# Residue replacements in a minibinder against a Bacteroidota four helix bundle protein

The target was a four helix bundle protein from Bacteroidota.

Target sequence: MTFPEAIDWLSSKTLDDRTFFIKLFLSDLTVMNRAIWDDHRTSNETKIECFKWSNELSHRILNLLFELENDRDNQSVNKLAENLKFYQQQSKELSGHLAASFRGTIERFNSLKNR

Starting binder sequence: DDFDDGFRRLLRAFRRLLFPIDELFDNIDDPSEERLQRRYRLLNALNELAVEGGDIQAELLRGERSEVERRERRLAERIERLIREVREEIRRDQ

Predicted complex (target, then binder):
Amino acid sequence: MTFPEAIDWLSSKTLDDRTFFIKLFLSDLTVMNRAIWDDHRTSNETKIECFKWSNELSHRILNLLFELENDRDNQSVNKLAENLKFYQQQSKELSGHLAASFRGTIERFNSLKNR
Amino acid sequence: DDFDDGFRRLLRAFRRLLFPIDELFDNIDDPSEERLQRRYRLLNALNELAVEGGDIQAELLRGERSEVERRERRLAERIERLIREVREEIRRDQ
Repeated sequence: MTFPEAIDWLSSKTLDDRTFFIKLFLSDLTVMNRAIWDDHRTSNETKIECFKWSNELSHRILNLLFELENDRDNQSVNKLAENLKFYQQQSKELSGHLAASFRGTIERFNSLKNR
Repeated sequence: DDFDDGFRRLLRAFRRLLFPIDELFDNIDDPSEERLQRRYRLLNALNELAVEGGDIQAELLRGERSEVERRERRLAERIERLIREVREEIRRDQ
């Protein structure tokens, strides 16, 4: 499933289901940060870059949670899509751990879709 | 509207946390392993608190309001503690 397809799927879900996905993505970022820390082959300098990107994504996801309260559901979903696309593109250039985390999040999303 | 004043105060507290968290990663040169470990733990603490905020939001949306005020209060206390921890970590860099 592509990012545009994932965004279309999210737009069709209730506010409760979108909130669940946002929480799942935050949990995946926590796992990603631990995996980055545990990778002894990754320099501290590279880990810092990965954590900067993870922090930026956490902020945007948290802001999407705020906007769900404000009844801007389609805008919140579009902002999440732009953030995921941006960080997926950057992760291909900087860290395999960040790219693996985004892939894992998409795979969880696909699992929810198939339920 | 499905959200109470307590939840809205929680969201404002999260916004107060965002600037200090950014400072952890804006200006870090050649960190020791211990400094880097503390900072990634603080980042994960933010994510864990946000998950709890999402859990409260989901309970409010479903109308499951028992204990919501207590959970909101407890989460607000955890957010304020995290703000202090992040500010303390920044001060170690002078």

All structures and binding effects here were computed rather than measured, and experiments might show otherwise.

## N47L, Q57R and A58Q

These replacements lay on binder helix 2. N47 had hydrogen-bonded to target S58, Q57 had touched target T19 and L65, and A58 had no steady partner. The prediction classed the mutant as strongly affinity-enhancing, and it became the parent sequence, the base for further replacements unless bettered.

L47 packed against target L29 and T30, R57 bonded to the backbone of target L68, and Q58 hydrogen-bonded to target D16 and K23. Both nonpolar burial and new polar bonds may have helped, though their shares could not be separated.

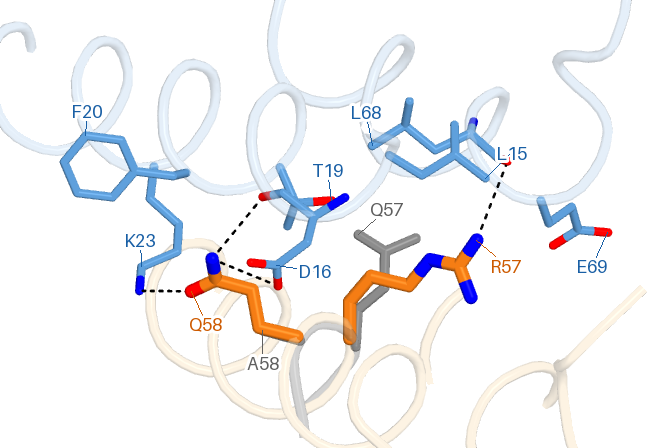
Q57R and A58Q near target D16, T19, K23 and L68, with old side chains gray, new ones orange and target residues blue. Throughout, dashed lines are the polar contacts of just the one model drawn; some don't hold up in repeat predictions, and the text doesn't count them.

## F3W, F25E and G54K

On binder helix 1, F3 had touched target E69, and F25 target F51 and K52; G54 on helix 2 had grazed the surface. In this mutant, predicted binding was far weaker than in the parent sequence.

No reliable bound arrangement emerged. A carboxylate beside target F51 or a crowded lysine at 54 could have been responsible.

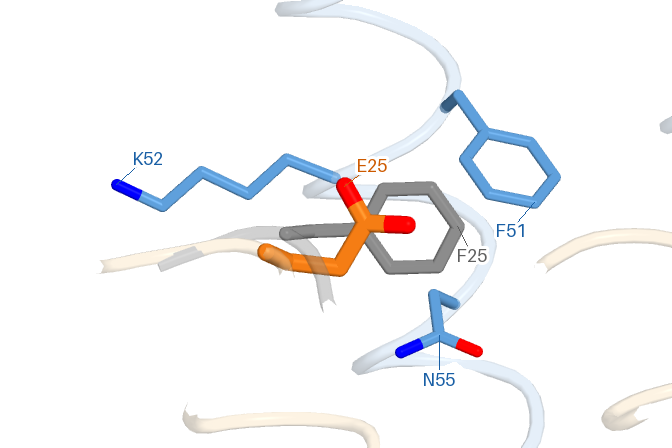
F25E beside target F51, K52 and N55.

## F14D, R15N and L36Y

Binder F14 and R15 on helix 1 had rested on target F66, while L36 on helix 2 sat among target W37, I48 and F51. The computed effect on binding was highly unfavorable.

The binder could not be placed with confidence. Aspartate probably suited the aromatic surface poorly, and tyrosine may have overfilled the leucine's site.

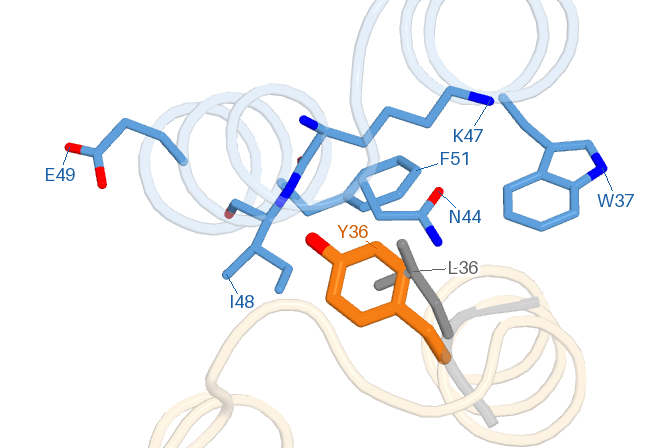
L36Y laid onto the earlier design's pose, among target W37, N44, I48 and F51.

## F14I, R15L and L43N

Here the binder's F14 and R15, both against target F66, changed along with L43, which lay on target N55 from helix 2. On this prediction, the replacements would weaken binding.

I14 and L15 met target L62 instead, N43 made only glancing contact, and binder D22 lost its hydrogen bonds to target N55 and H59. Less cover for target F66 and a looser center were plausible causes.

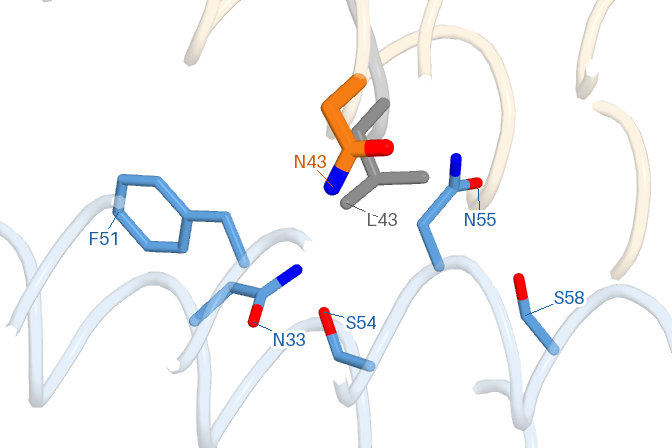
L43N near target N33, F51 and N55.

## L36I, V51N and R62K

Along binder helix 2, L36 had packed beside target W37 and F51, V51 had touched target L26, and R62 had formed a salt bridge with target D16. The mutant was classed as affinity-reducing in the prediction.

I36 kept most contacts and N51 hydrogen-bonded to target K23 and S27, but K62 had no steady partner and binder Q58 lost its bonds to target D16. The new bonds apparently did not repay those losses.

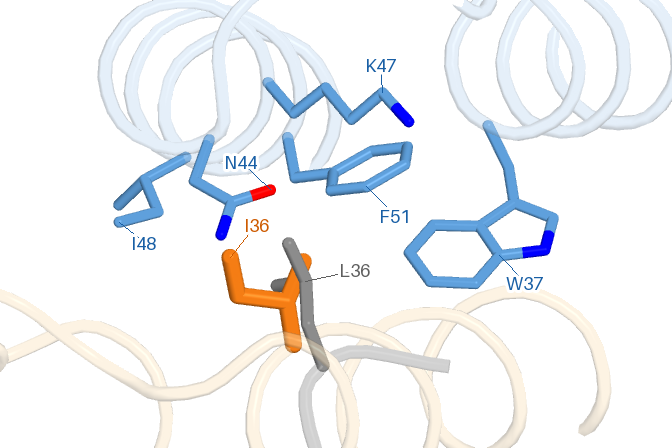
L36I among target W37, K47, I48 and F51.

## P31Y, Y40F and L43K

P31 in the binder's loop had touched target I48. On helix 2, Y40 had spanned target N33, R34, W37 and F51, and L43 had met target N55. This mutant's modelled hold on the target was far weaker than the parent sequence's.

Y31 lost target I48 and F40 lost target R34. K43 hydrogen-bonded to target N55, S58 and H59, but burying its charge may have cost more than those bonds returned.

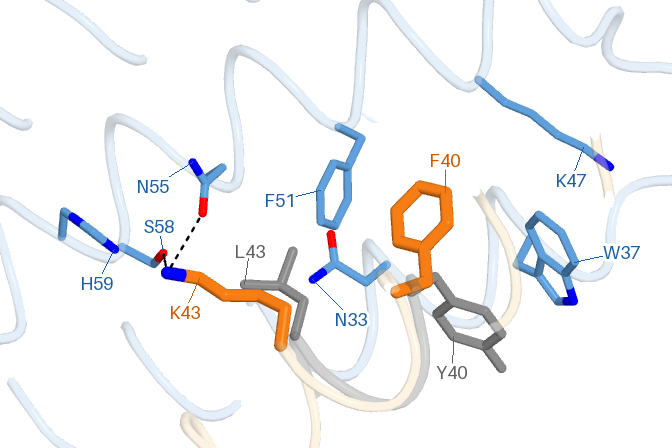
L43K and Y40F near target W37, F51, N55, S58 and H59.

## F7Y, Q37R, G54A and R57V

F7 on binder helix 1 had lacked a steady contact. On helix 2, Q37 had touched target W37, G54 had skimmed the surface, and R57 had reached target T19 and L68. The predicted effect on binding was favorable, and this mutant became the parent sequence.

Y7 packed against target F66, A54 against target K23 and L65, and V57 against target L65 and F66, while R37 stayed on target W37. Fuller cover of the hydrophobic L65 and F66 patch was the likely benefit, although no replacement was tested alone.

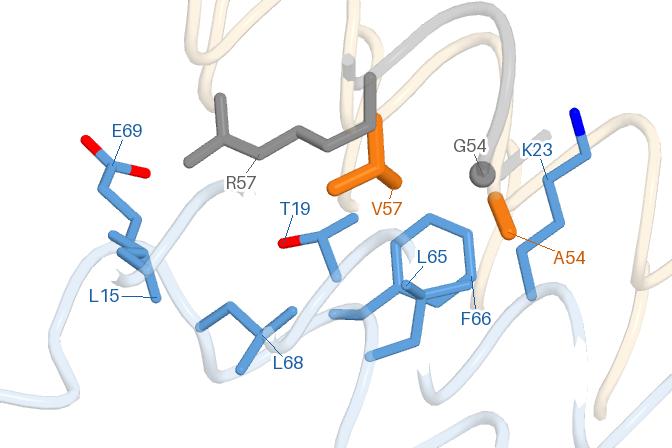
R57V and G54A near target K23, L65 and F66.

## L10A, L18F, Y40F and N44L

On binder helix 1, L10 had touched target F66 and L18 target H59. On helix 2, Y40 had lain against target W37, and N44 had hydrogen-bonded to target T30 and N33. By this prediction, the replacements would make binding weaker.

F18 and F40 kept their partners, but A10 lost contact and L44 merely rested on target R34. The missing hydrogen bonds and thinner packing on target F66 probably mattered.

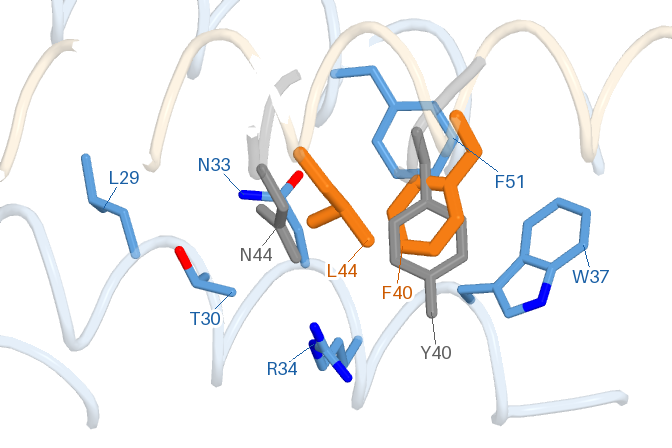
Y40F and N44L near target T30, N33, R34 and W37.

## L11Y, R37M, Q58T and R62E

Binder L11 on helix 1 had touched target F66, R37 had touched target W37, and Q58 and R62 had both held target D16. The mutant was predicted to associate far less readily than the parent sequence.

Y11 and M37 kept their partners. T58 no longer reached target D16, and E62 put a negative charge beside it, probably turning attraction into repulsion.

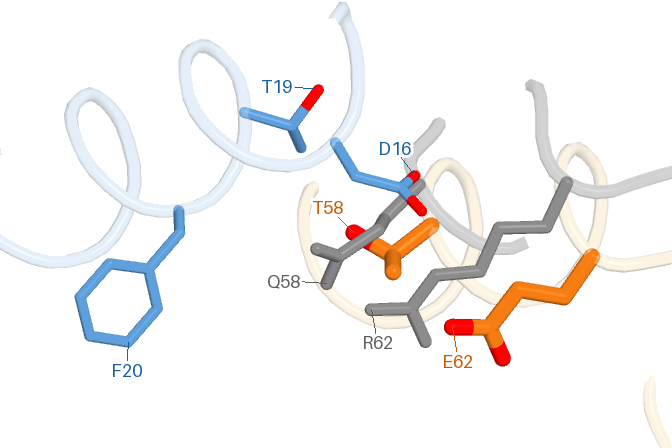
Q58T and R62E near target D16, T19 and F20.

## F25I, L47T, E48V and G53W

Binder F25 had covered target I48, F51 and K52, and L47 target L26, L29, T30 and S58; E48 and G53 on helix 2 had made only marginal contact. The predicted classification was strongly affinity-reducing.

I25 lost target I48 and F51, T47 lost target L26 and S58 while bonding to T30, and V48 had no steady partner. W53 reached target L62, L65 and F66, which apparently could not offset the lost packing.

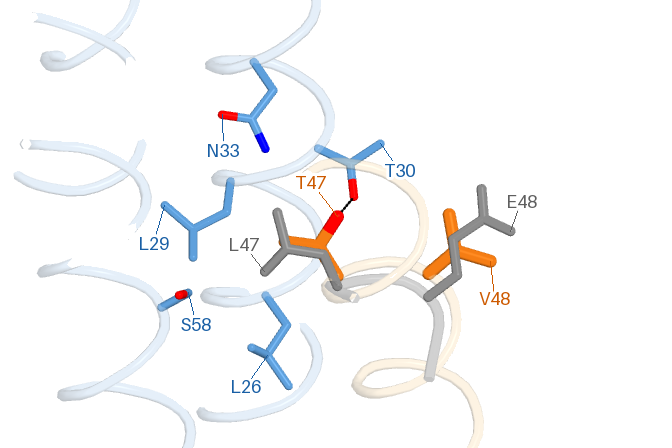
L47T and E48V near target L26, L29 and T30.

## F3M, L36A, D55R and R62Y

Binder F3 had touched target E69, L36 had packed by target W37 and F51, and D55 and R62 on helix 2 had paired with target K23 and D16, respectively. In this mutant, computed binding was much weaker than in the parent sequence.

M3, R55 and Y62 made no lasting contacts, and A36 fell short of target F51. Losing both salt bridges probably compounded the poorer packing.

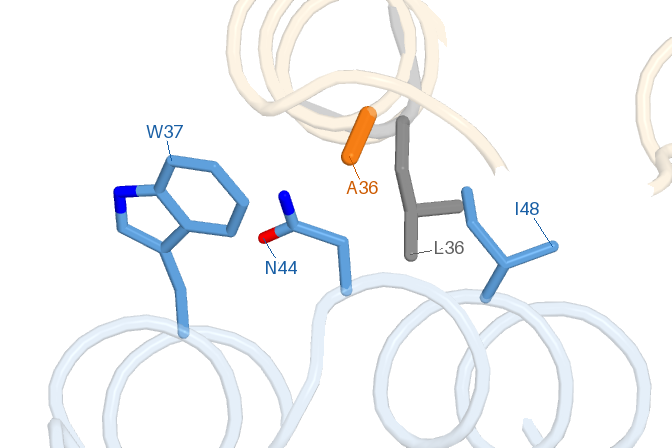
L36A near target W37, N44 and I48, with the old binder laid onto the new pose.

## L18F, F25L and Y40Q

Binder L18 had rested on target H59, while F25 and Y40 had both touched target F51. The modelled effect on binding was very unfavorable.

No dependable complex was obtained, so new contacts could not be read. Removing two aromatic neighbors of target F51 was one possible cause.

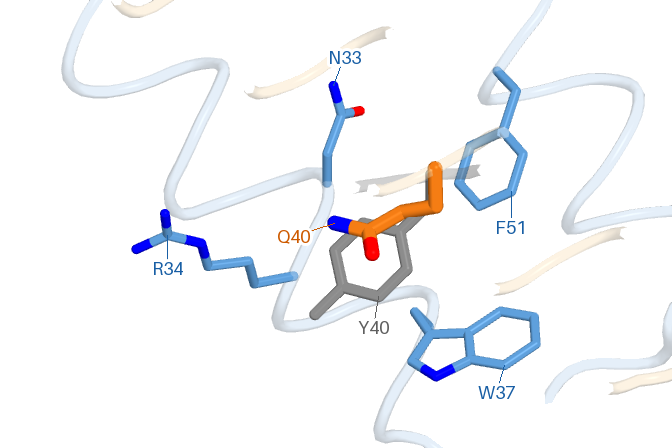
Y40Q beside target N33, R34, W37 and F51.

## D22A, D26N, Y40A and L47I

Binder D22 on helix 1 and D26 in the loop had paired with target K52, Y40 had reached from target N33 to F51, and L47 had packed by target L26 and L29. On this prediction, binding would become far weaker.

Both salt bridges vanished and A40 retained only target F51. Since I47 kept the leucine's partners, the other three replacements seemed the likelier causes.

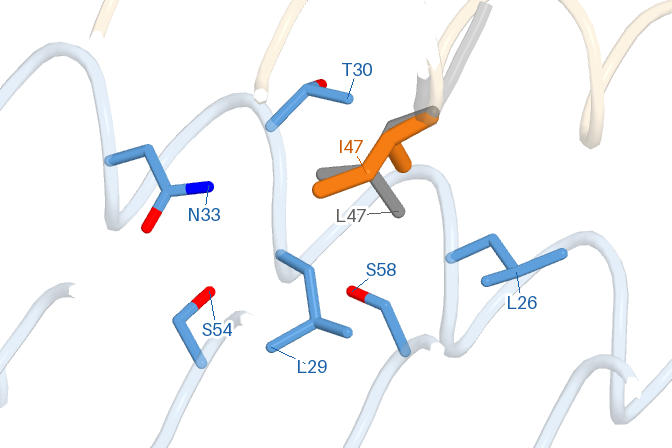
L47I among target L26, L29, T30 and S58.

## F3P, E34D, Q58R and L61I

Binder F3 had touched target E69. On helix 2, E34 had no steady partner, Q58 had hydrogen-bonded to target D16, and L61 had packed against target L15 and T19. The mutant was expected to associate less readily than the parent sequence.

P3 and D34 made no stable contact, and I61 traded target T19 for D16. R58 gained a salt bridge to target D16 but lacked glutamine's bond to its backbone, so geometry may have mattered as well as charge.

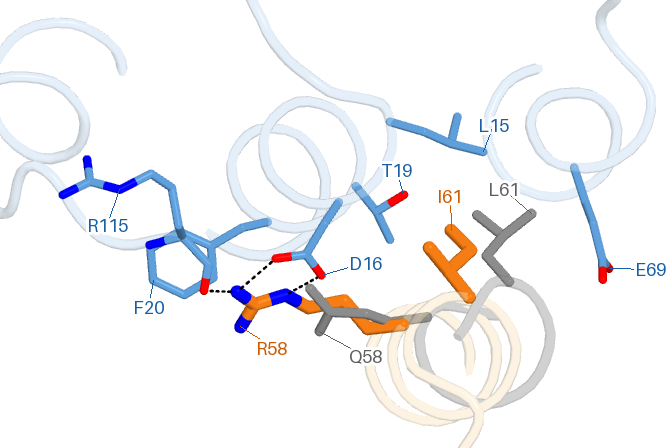
Q58R and L61I near target L15, D16, T19 and F20.

## L17F, I21L, E33D and V51I

On binder helix 1, L17 had brushed target H59 and I21 had touched target N55. On helix 2, E33 had lain on target W37, and V51 on target K23, L26 and S27. The prediction classed the mutant as sharply affinity-reducing.

F17 and L21 made little or no contact, D33 left target W37 to bond with target N44, and I51 kept its partners. These modest shifts did not explain so large a drop.

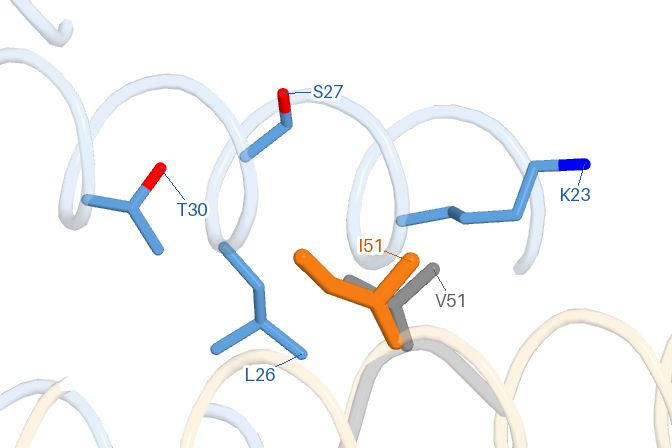
V51I beside target K23, L26 and S27.

## D4H, E33M and L61Q

Binder D4 on helix 1 had sat near the like-charged target E69, E33 on target W37, and L61 on target L15 and T19. In this mutant, the predicted interaction was far weaker than in the parent sequence.

H4 hydrogen-bonded to target E69 and M33 stayed on target W37. Q61 bonded to target T19 but left L15, and binder N44 lost its bonds to target T30 and N33. Those losses probably outweighed the relieved repulsion.

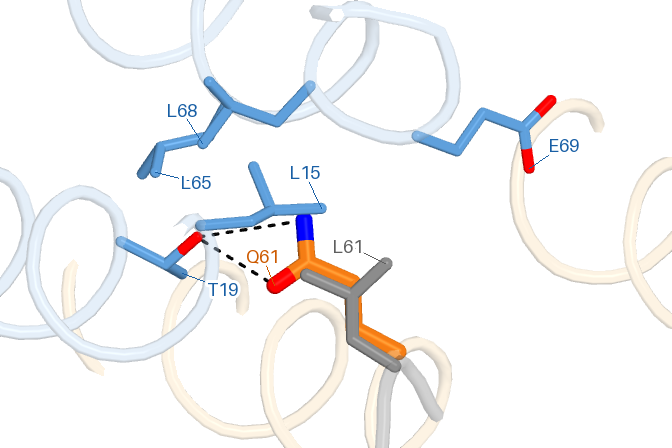
L61Q near target L15, T19 and L65.

## R15S, F25L and P31L

Binder R15 had hydrogen-bonded to target N63, and F25 and P31 had shared target I48. The computed effect on binding was unfavorable.

S15 lost that bond, L25 touched target F51, K52 and N55, and the L31 backbone bonded to target N44. Neither leucine reached target I48, and binder Y7 and L10 left target F66, suggesting looser packing at both ends.

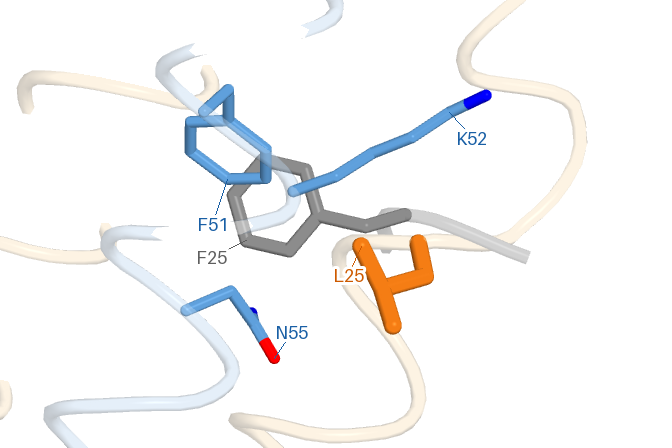
F25L near target F51, K52 and N55, with the old binder laid onto the new pose.

## L11H, F25L and L60R

Binder L11 had packed against target F66 and F25 against target I48, F51 and K52, while L60 on helix 2 had no steady contact. On this prediction, the replacements would weaken binding greatly.

H11 stayed on target F66, L25 again missed target I48, and R60 only grazed target E69. Binder P31 also left target I48, and binder N44 left target T30. Poorer hydrophobic packing was a plausible cause.

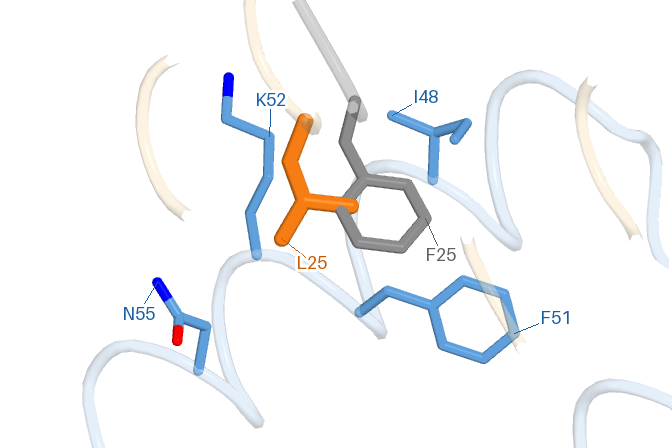
F25L beside target I48, F51, K52 and N55.

## The final design and what the target wanted

The best design was the F7Y, Q37R, G54A and R57V mutant, which also carried N47L and A58Q. It was predicted to bind far better than the starting binder, with a confidently modelled interface.

Final sequence: DDFDDGYRRLLRAFRRLLFPIDELFDNIDDPSEERLRRRYRLLNALLELAVEGADIVQELLRGERSEVERRERRLAERIERLIREVREEIRRDQ

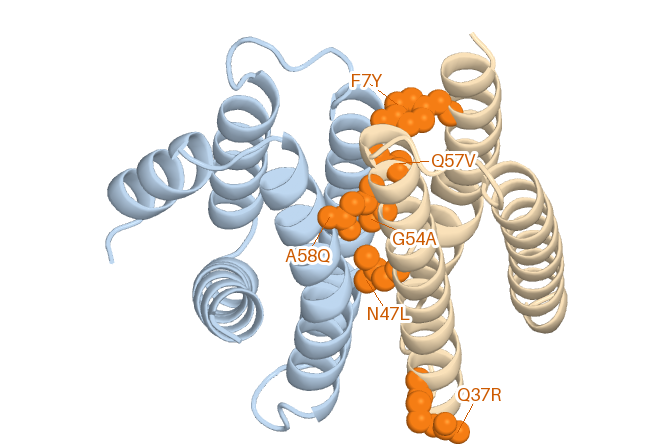
The final complex, with the target pale blue, the binder pale orange and side chains that differ from the start as orange spheres.

Because replacements always came in groups, the preferences at single positions remained inferences. The predictions favored nonpolar or aromatic cover over three target regions. Binder Y7, L10, L11, F14, A54 and V57 covered the patch around target L65 and F66. Binder L47, A50 and V51 met target L26 and its neighbors. Aromatic F25 and Y40, with L36 and P31, enclosed target W37, I48 and F51, and every mutant that altered one of those four binder residues fared worse.

Around that packing, the predictions favored matched polar partners on the binder: Q58 and R62 for target D16, D55 for target K23, D22 and D26 for target K52, and N44 for target T30 and N33. They disfavored mutants that reversed the charge at binder position 55 or 62, shrank the side chain at 25, 36 or 40, or put polar residues in place of L43, L47 or L61, even when new hydrogen bonds formed.